# Designing a minibinder against enoyl-(acyl carrier protein) reductase

Our target is a bacterial enoyl-(acyl carrier protein) reductase.

Target sequence: MIGHGEGGRIINVTSVHEHEPRVGAAPYCAAKGGLGQLTQVMALELAEHHITVNAVAPGEISTPMTGQEDTDPHTESRPGIPLGRPGDAREVAAVIAFLAGPDASYVTGASWSVDGGMLRMGPQAGSHLTSHDWRRP

Starting binder: GLFDDPDAIIQSFFFDFKTDKVYVIRKRPVRPDDPPDDDSLYVGTLVLPDESPASIKRAIRILNILGFKNANVQLPDGRIITLKELKEKYLN

Folding the sequences together gives this model.
Amino acid sequence: MIGHGEGGRIINVTSVHEHEPRVGAAPYCAAKGGLGQLTQVMALELAEHHITVNAVAPGEISTPMTGQEDTDPHTESRPGIPLGRPGDAREVAAVIAFLAGPDASYVTGASWSVDGGMLRMGPQAGSHLTSHDWRRP
Amino acid sequence: GLFDDPDAIIQSFFFDFKTDKVYVIRKRPVRPDDPPDDDSLYVGTLVLPDESPASIKRAIRILNILGFKNANVQLPDGRIITLKELKEKYLN
Repeated sequence: MIGHGEGGRIINVTSVHEHEPRVGAAPYCAAKGGLGQLTQVMALELAEHHITVNAVAPGEISTPMTGQEDTDPHTESRPGIPLGRPGDAREVAAVIAFLAGPDASYVTGASWSVDGGMLRMGPQAGSHLTSHDWRRP
Repeated sequence: GLFDDPDAIIQSFFFDFKTDKVYVIRKRPVRPDDPPDDDSLYVGTLVLPDESPASIKRAIRILNILGFKNANVQLPDGRIITLKELKEKYLN
């Protein structure tokens, strides 16, 4: 954090559901959507304090389960995700670390998805969630 | 599974250059039994990194900058107190 002295970085953890609804999760989607908009307002209001404000919107992130603590999430298969697998917590943390660091000094008010491409599926996801058929229409 | 915690605590990370510390701010939706507040949709809790006077003063400043009047603060030992209680106990 060299050279800034007075400022800072705010990272709001939202979700792909900041942008994409999910059946059965109305309060969650409303909260994440609201946080996305609040990120933009905070970015405007806090700029005079030399604070950047950004959202990180994770998609499906694999979490350890009882008895599976050593499982590598990179070996799991998710055909409905363009990168083919869930992410892991380190991949989200790396984006947060970049946004918190000195090299992100001009990034503010952004929402960065960390979702393996999930948000881009749109109509593709509707019929292809369990296979890779969407890759070859 | 999906990243699916429908009443999930929303986490914000404040990386503060002045103190070189990270303040975690968790938010939950307002519930009907919460005390009345302005038009806030959330009840916020700031996780205090330590109980030094400098960190406490900075946390109060951070919450003011963020517009929280009635936030909660989680102490390093896990107890949750109100911002009002924090101000009364540590800034007399």

Every structure here is computed, and every effect on binding is judged from those predictions rather than measured.

## The binder's first strand and flanking loops

We begin with Asp5→Ala + Phe17→Met. Asp5 has no steady partner, while Phe17 lies against target Gly7, Gly8 and Arg9, with a backbone hydrogen bond to Gly7. The result is likely a poorer binder than the starting design, our template. Met17 reaches target Pro102, but the binder shifts and the hydrogen bond disappears, which may explain the loss.

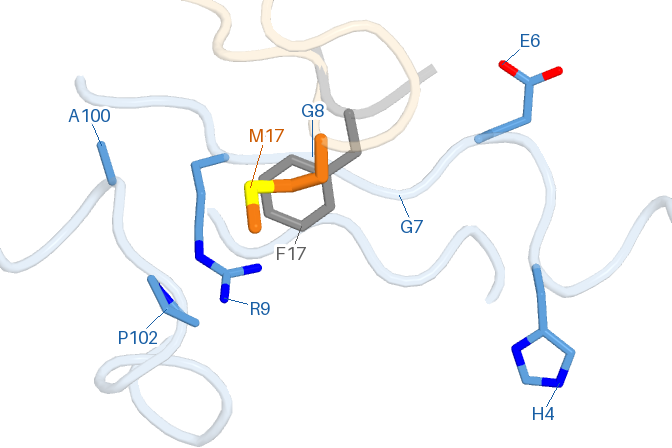
Phe17→Met near target Gly7, Arg9 and Pro102, with the old side chain gray, the new one orange and target residues blue. Dashes in these pictures mark polar contacts in a single prediction; a bond that most other predictions lack is treated as absent in the text.

Next comes Leu2→Ala + Asp16→Asn. Leu2 has no lasting contact, and Asp16 grazes target Gly7. Here's what the pair does: it sharply lowers predicted affinity. The binder cannot be placed reliably, so contacts offer no explanation.

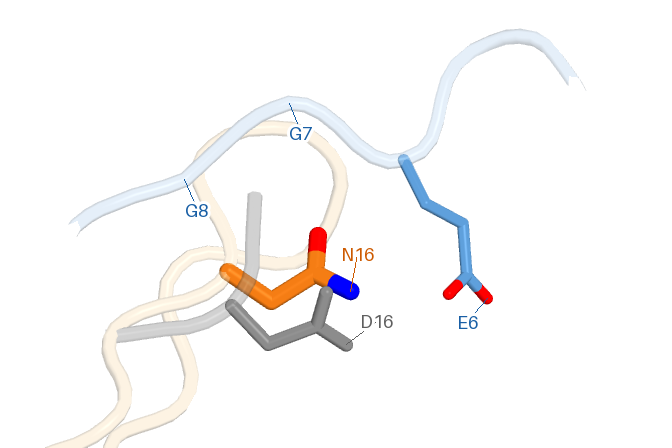
Asp16→Asn beside target Glu6, Gly7 and Gly8.

In Asp20→Phe + Leu66→Val, the aspartate has no steady partner, and the leucine, on the binder's helix, brushes target Ile10, Met42 and Leu46. Our model suggests that the pair hinders recognition. No dependable binding arrangement emerges, and either substitution could be responsible.

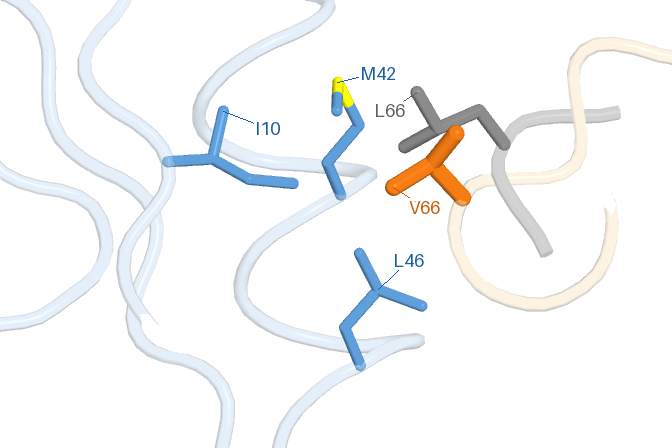
Leu66→Val near target Ile10, Met42 and Leu46.

Phe3→Gly + Asp20→Pro replaces the same aspartate and a ring that skims target Pro58. With this modification, predicted affinity falls. Placement is again uncertain, though proline might disturb the binder's second strand.

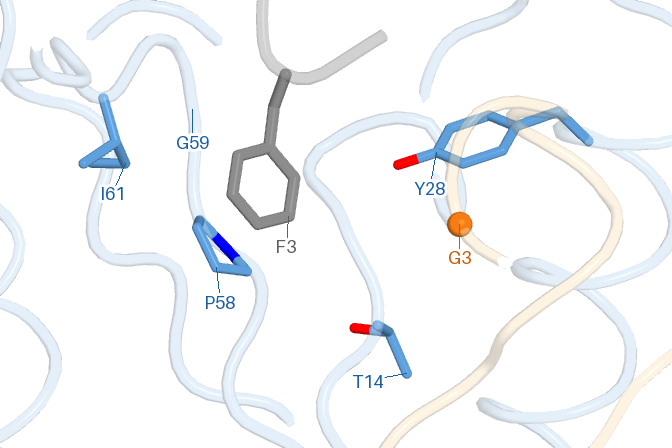
Phe3→Gly near target Tyr28 and Pro58, overlaid on the template's pose.

Now take Pro6→Phe + Phe17→Tyr + Asp20→Met. Pro6 grazes target Tyr28, Phe17 covers target Gly7 through Arg9, and Asp20 holds nothing on the target. With these built in, the target is expected to find a looser partner. No reliable complex tells us why, but all three trials replacing Asp20 lose ground, so it may support the binder's fold.

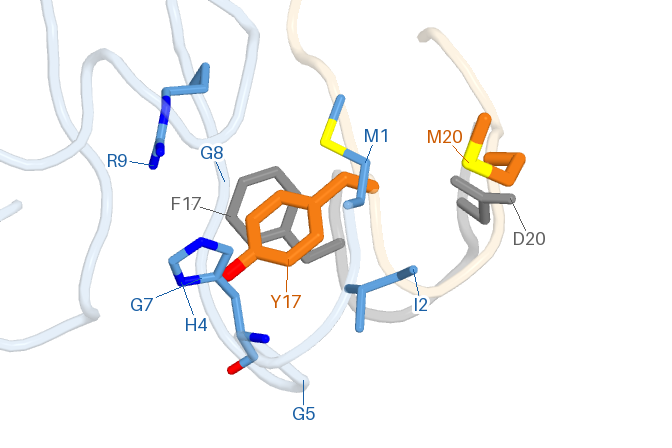
Phe17→Tyr + Asp20→Met near target Gly7 through Arg9, overlaid on the template's pose.

Leu2→Val + Asp5→Met + Ile10→Val changes two residues without steady partners, plus Ile10, which rests on target Leu35. This binder is likely on par with the template, which we keep. Met5 meets target Pro27, and Val10 still reaches Leu35, suggesting that a smaller branched side chain suffices.

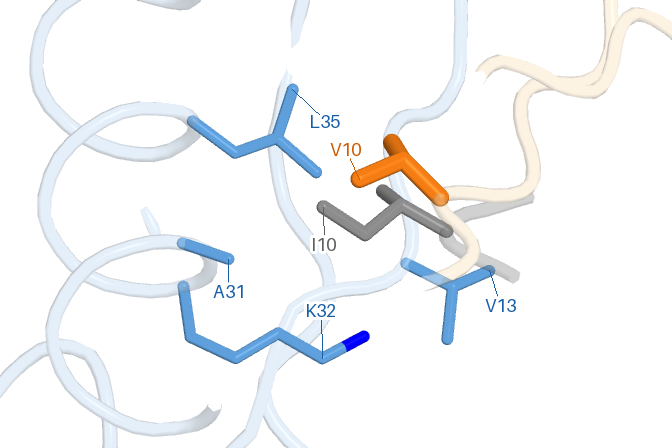
Ile10→Val near target Ala31, Lys32 and Leu35.

Consider Pro6→Glu + Phe15→Ile + Asp16→Leu. Pro6 and Asp16 make glancing contacts, whereas Phe15 bonds to the backbone of target Arg9 and nestles against Arg9, Ile11, Ile96 and Ala100. Here's what happens: computed affinity drops steeply. There is no trustworthy placement, but isoleucine may fill that largely nonpolar patch less well than a ring.

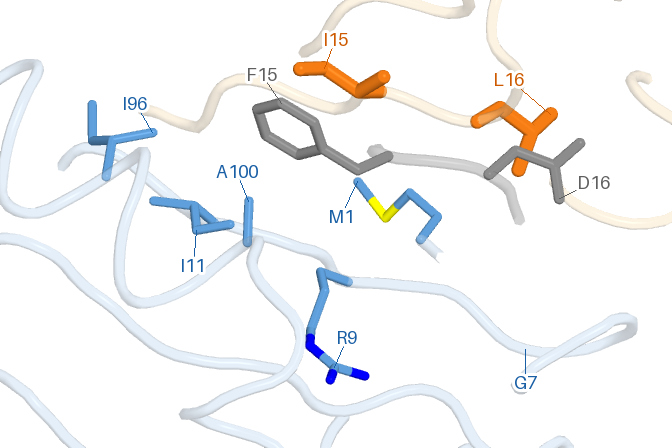
Phe15→Ile + Asp16→Leu near target Arg9, Ile11 and Ile96, overlaid on the template's pose.

In Ser12→Gln + Asp16→Asn + Phe17→Trp, the serine hydrogen-bonds to target Asn12, and the other two residues adjoin target Gly7. Our model suggests that recognition suffers badly. The complex is too uncertain to interpret, although Asp16 is replaced in all three large losses so far and might shape the neighboring loop.

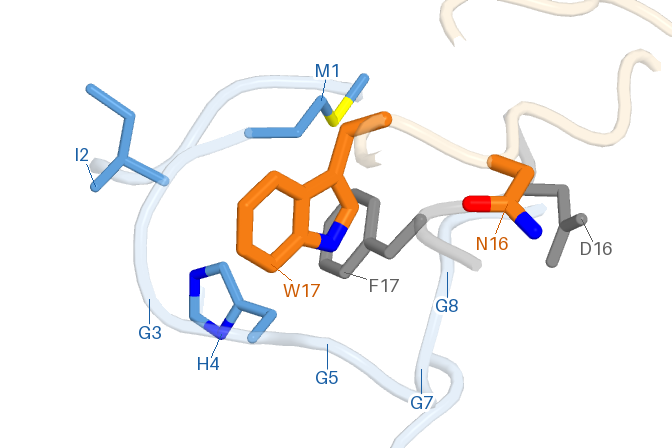
Asp16→Asn + Phe17→Trp near target Gly7 and Gly8, overlaid on the template's pose.

Leu2→Gly + Phe3→Trp + Lys18→His acts at the margins: Leu2 has no steady partner, Phe3 skims target Pro58, and Lys18 brushes target Gly5 through Gly7. So modified, the binder's predicted affinity holds steady, and the template stays. Trp3 meets target Pro27 and His18 bonds to the backbone of target Gly5, but these loop contacts apparently add little overall.

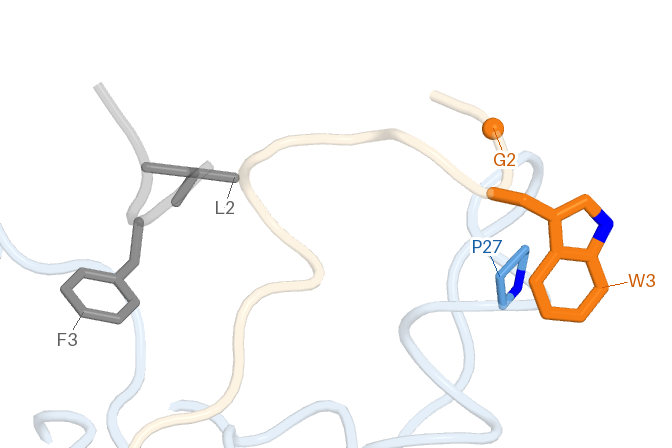
Leu2→Gly + Phe3→Trp near target Pro27, with the old binder overlaid on the new pose.

## The binder's helix and neighboring sheet

Ile65→Leu + Leu66→Phe alters two lightly engaged helix residues, the first near target Leu46 and His49, the second near target Ile10, Met42 and Leu46. If we make both, the target is predicted to find a tighter partner, and this becomes the template. Phe66 settles against Ile10 and Met42, plausibly because its larger ring reaches that hydrophobic surface. The binder also shifts, letting its Tyr42 touch target Leu38 and bond to the backbone of target Leu35. We cannot credit either substitution alone.

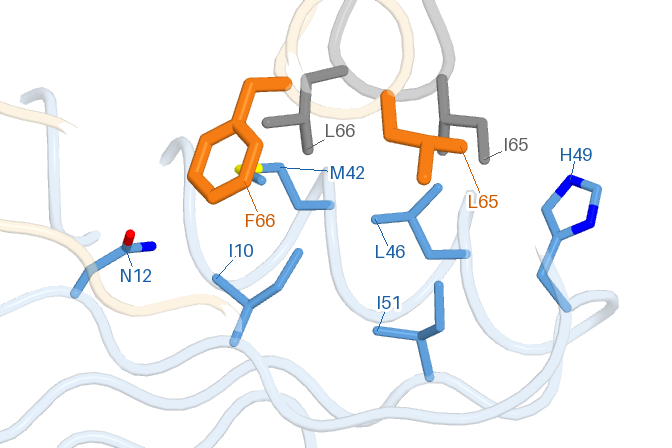
Ile65→Leu + Leu66→Phe facing target Ile10, Met42, Leu46 and His49.

Leu65→Met + Phe66→Tyr revisits that pair, with Leu65 grazing target Leu46, His49 and Ile51, and Phe66 on target Ile10 and Met42. The verdict: likely a poorer binder than the template. Met65 engages Leu46, but Tyr66 keeps only Met42, and the shifted binder loses packing against target Leu35 and Leu38. Perhaps the hydroxyl suits this greasy patch poorly.

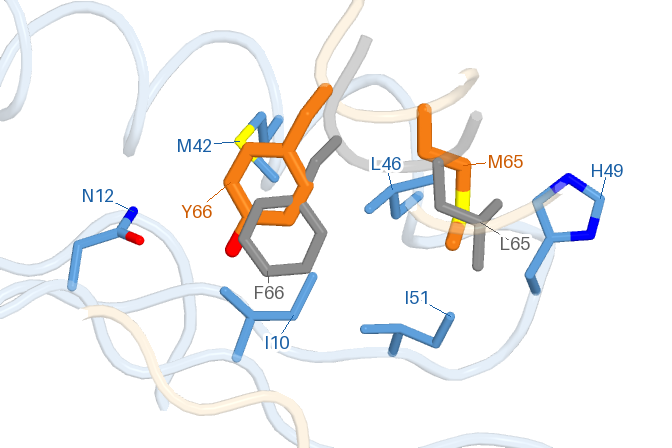
Leu65→Met + Phe66→Tyr facing target Ile10, Met42 and Leu46.

Next is Gln11→His + Lys27→Ile + Arg79→Glu. Gln11 pairs backbones with target Val13, Lys27 brushes target Asn12, Leu35 and Leu38, and Arg79 has no lasting contact. Here's what the trio does: it raises predicted affinity, giving us a new template. His11 keeps the backbone bond, and Ile27 only grazes Leu35. Elsewhere, binder Tyr42 trades target Leu38 for Gly34, and binder Leu65 closes on target His49. Removing a charge beside leucines may help, but the contacts give no clear explanation.

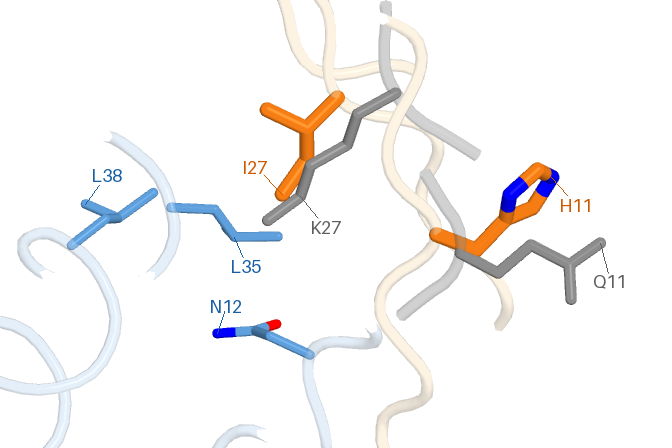
Gln11→His + Lys27→Ile near target Asn12, Leu35 and Leu38.

Now try Phe14→Pro + Pro29→Gln + Leu65→Lys. Phe14 covers target Gly8, Ile10 and Ile51, Pro29 touches target Ala31, and Leu65 rests on target Leu46 and His49. Our model suggests that these greatly hinder recognition. The binder sits differently, with Gln29 on target Pro27, Lys65 in a salt bridge with target Glu45, and Pro14 disengaged. Proline probably distorts the strand as well as removing the ring.

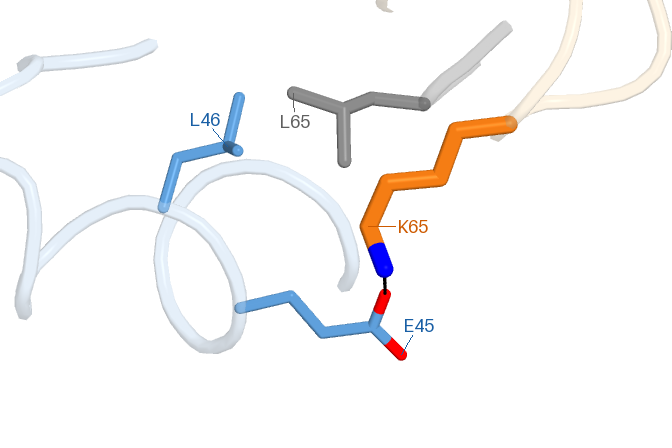
Leu65→Lys near target Glu45 and Leu46, with the old binder overlaid on the new pose.

## The paired strands and their surroundings

Ser12→Gly + Phe15→Lys changes the serine bonded to target Asn12 and the ring against target Arg9, Ile11, Ile96 and Ala100. Through these substitutions, modelled affinity falls sharply. The binder shifts, Gly12 loses the hydrogen bond, and Lys15 keeps its backbone bond but leans only on Ala100. A new backbone bond from binder Ile9 to target Ser15 apparently cannot make up for those losses.

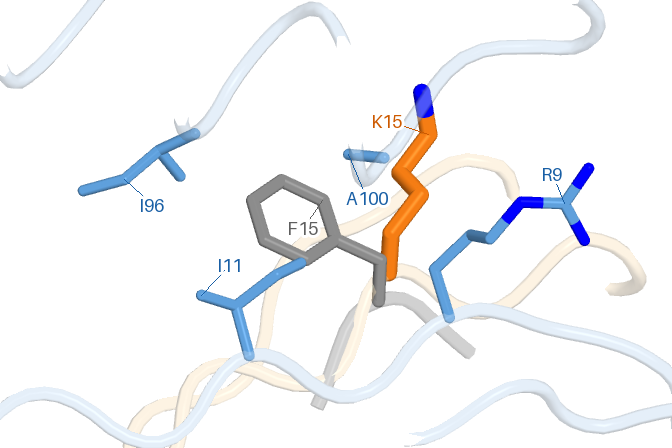
Phe15→Lys near target Arg9, Ile11, Ile96 and Ala100.

In Phe17→Lys + Tyr42→Phe, the old rings lie on target Gly7 through Arg9 and on target Gly34, respectively. If we introduce both, the target is expected to find an essentially unchanged partner, so we keep the template. Lys17 packs less but retains the backbone bond to Gly7, while Phe42 adds target Leu35 and binder Ile27 reaches target Leu38. Gains and losses may cancel.

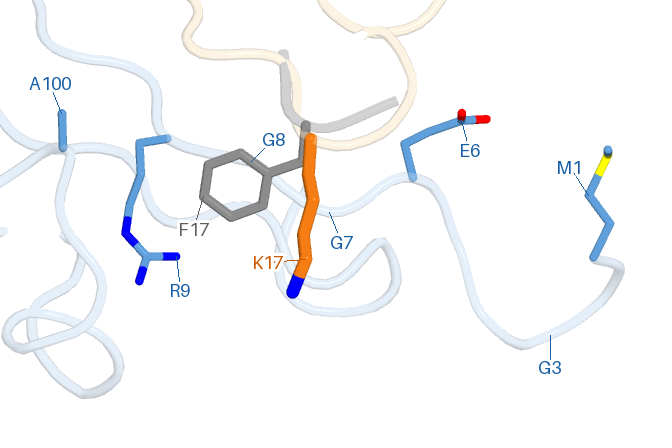
Phe17→Lys beside target Gly7, Gly8 and Arg9.

Asp5→Trp + Phe14→Trp + Phe17→His replaces that same loop ring, an aspartate grazing target Tyr28, and the ring on target Gly8, Ile10 and Ile51. This is likely a much poorer binder than the template. Trp5 reaches target Ala25 and Pro27, and His17 adds a bond to the backbone of target Gly8, but Trp14 retains only Ile10. Tryptophan may be too bulky there, though this trial does not isolate it.

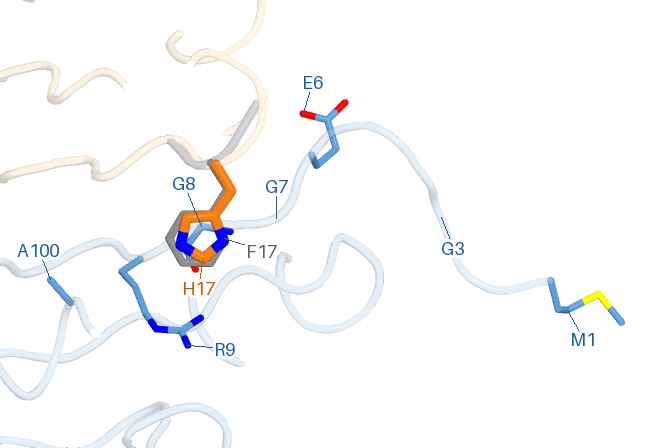
Phe17→His beside target Gly7, Gly8 and Arg9.

In Ile9→Val + Ile27→Val + Tyr42→Glu, the isoleucines skim target Lys32 and Leu35, respectively, and the tyrosine covers target Gly34. Here's the effect: predicted affinity goes down. None of the new residues holds a steady contact, probably because the valines fall short and glutamate offers no flat face to the glycine.

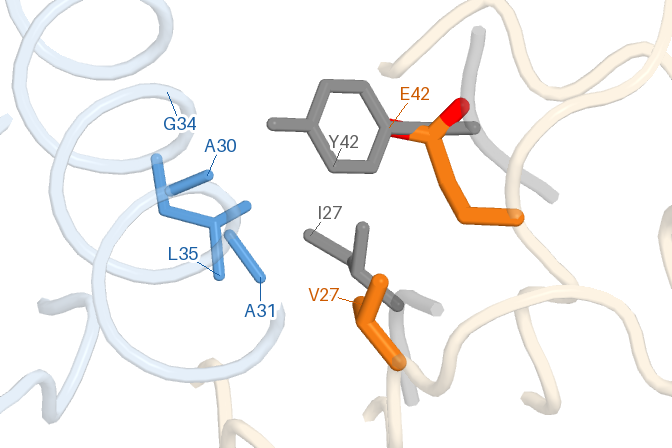
Ile27→Val + Tyr42→Glu near target Ala31, Gly34 and Leu35.

## The whole interface

The best design carries Gln11→His + Lys27→Ile + Ile65→Leu + Leu66→Phe + Arg79→Glu. It is predicted to bind far better than the start, with a confidently modelled interface.

Final binder: GLFDDPDAIIHSFFFDFKTDKVYVIRIRPVRPDDPPDDDSLYVGTLVLPDESPASIKRAIRILNLFGFKNANVQLPDGEIITLKELKEKYLN

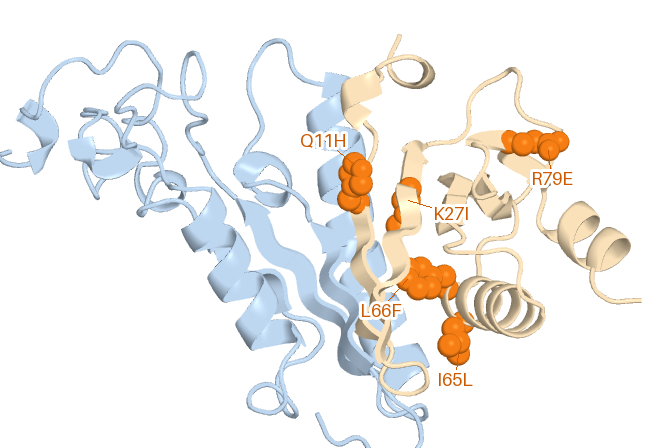
The final complex, with the target pale blue, the binder pale orange and side chains that differ from the start as orange spheres.

So what does this target want? The predictions favor a binder strand and loop whose residues 11, 13, 15 and 17 pair backbones with target Val13, Ile11, Arg9 and Gly7. Along it, they favor a branched hydrophobic residue at 10, a small hydrogen-bonding serine at 12, and phenylalanines at 14 and 15. Binder Phe13 rests on target Val13 but is untested, and position 17 can accept lysine, at least alongside Phe42.

Beyond the strand, the predictions favor nonpolar Leu65 and Phe66 against target Ile10, Met42, Leu46 and His49, and an aromatic ring at binder position 42. Though the evidence comes from combined substitutions, they argue against proline or tryptophan at 14, charge at 15, 42 or 65, tyrosine at 66, and replacing Asp16 or Asp20. Extra contacts from the binder's outlying loops bring no predicted gain in these trials.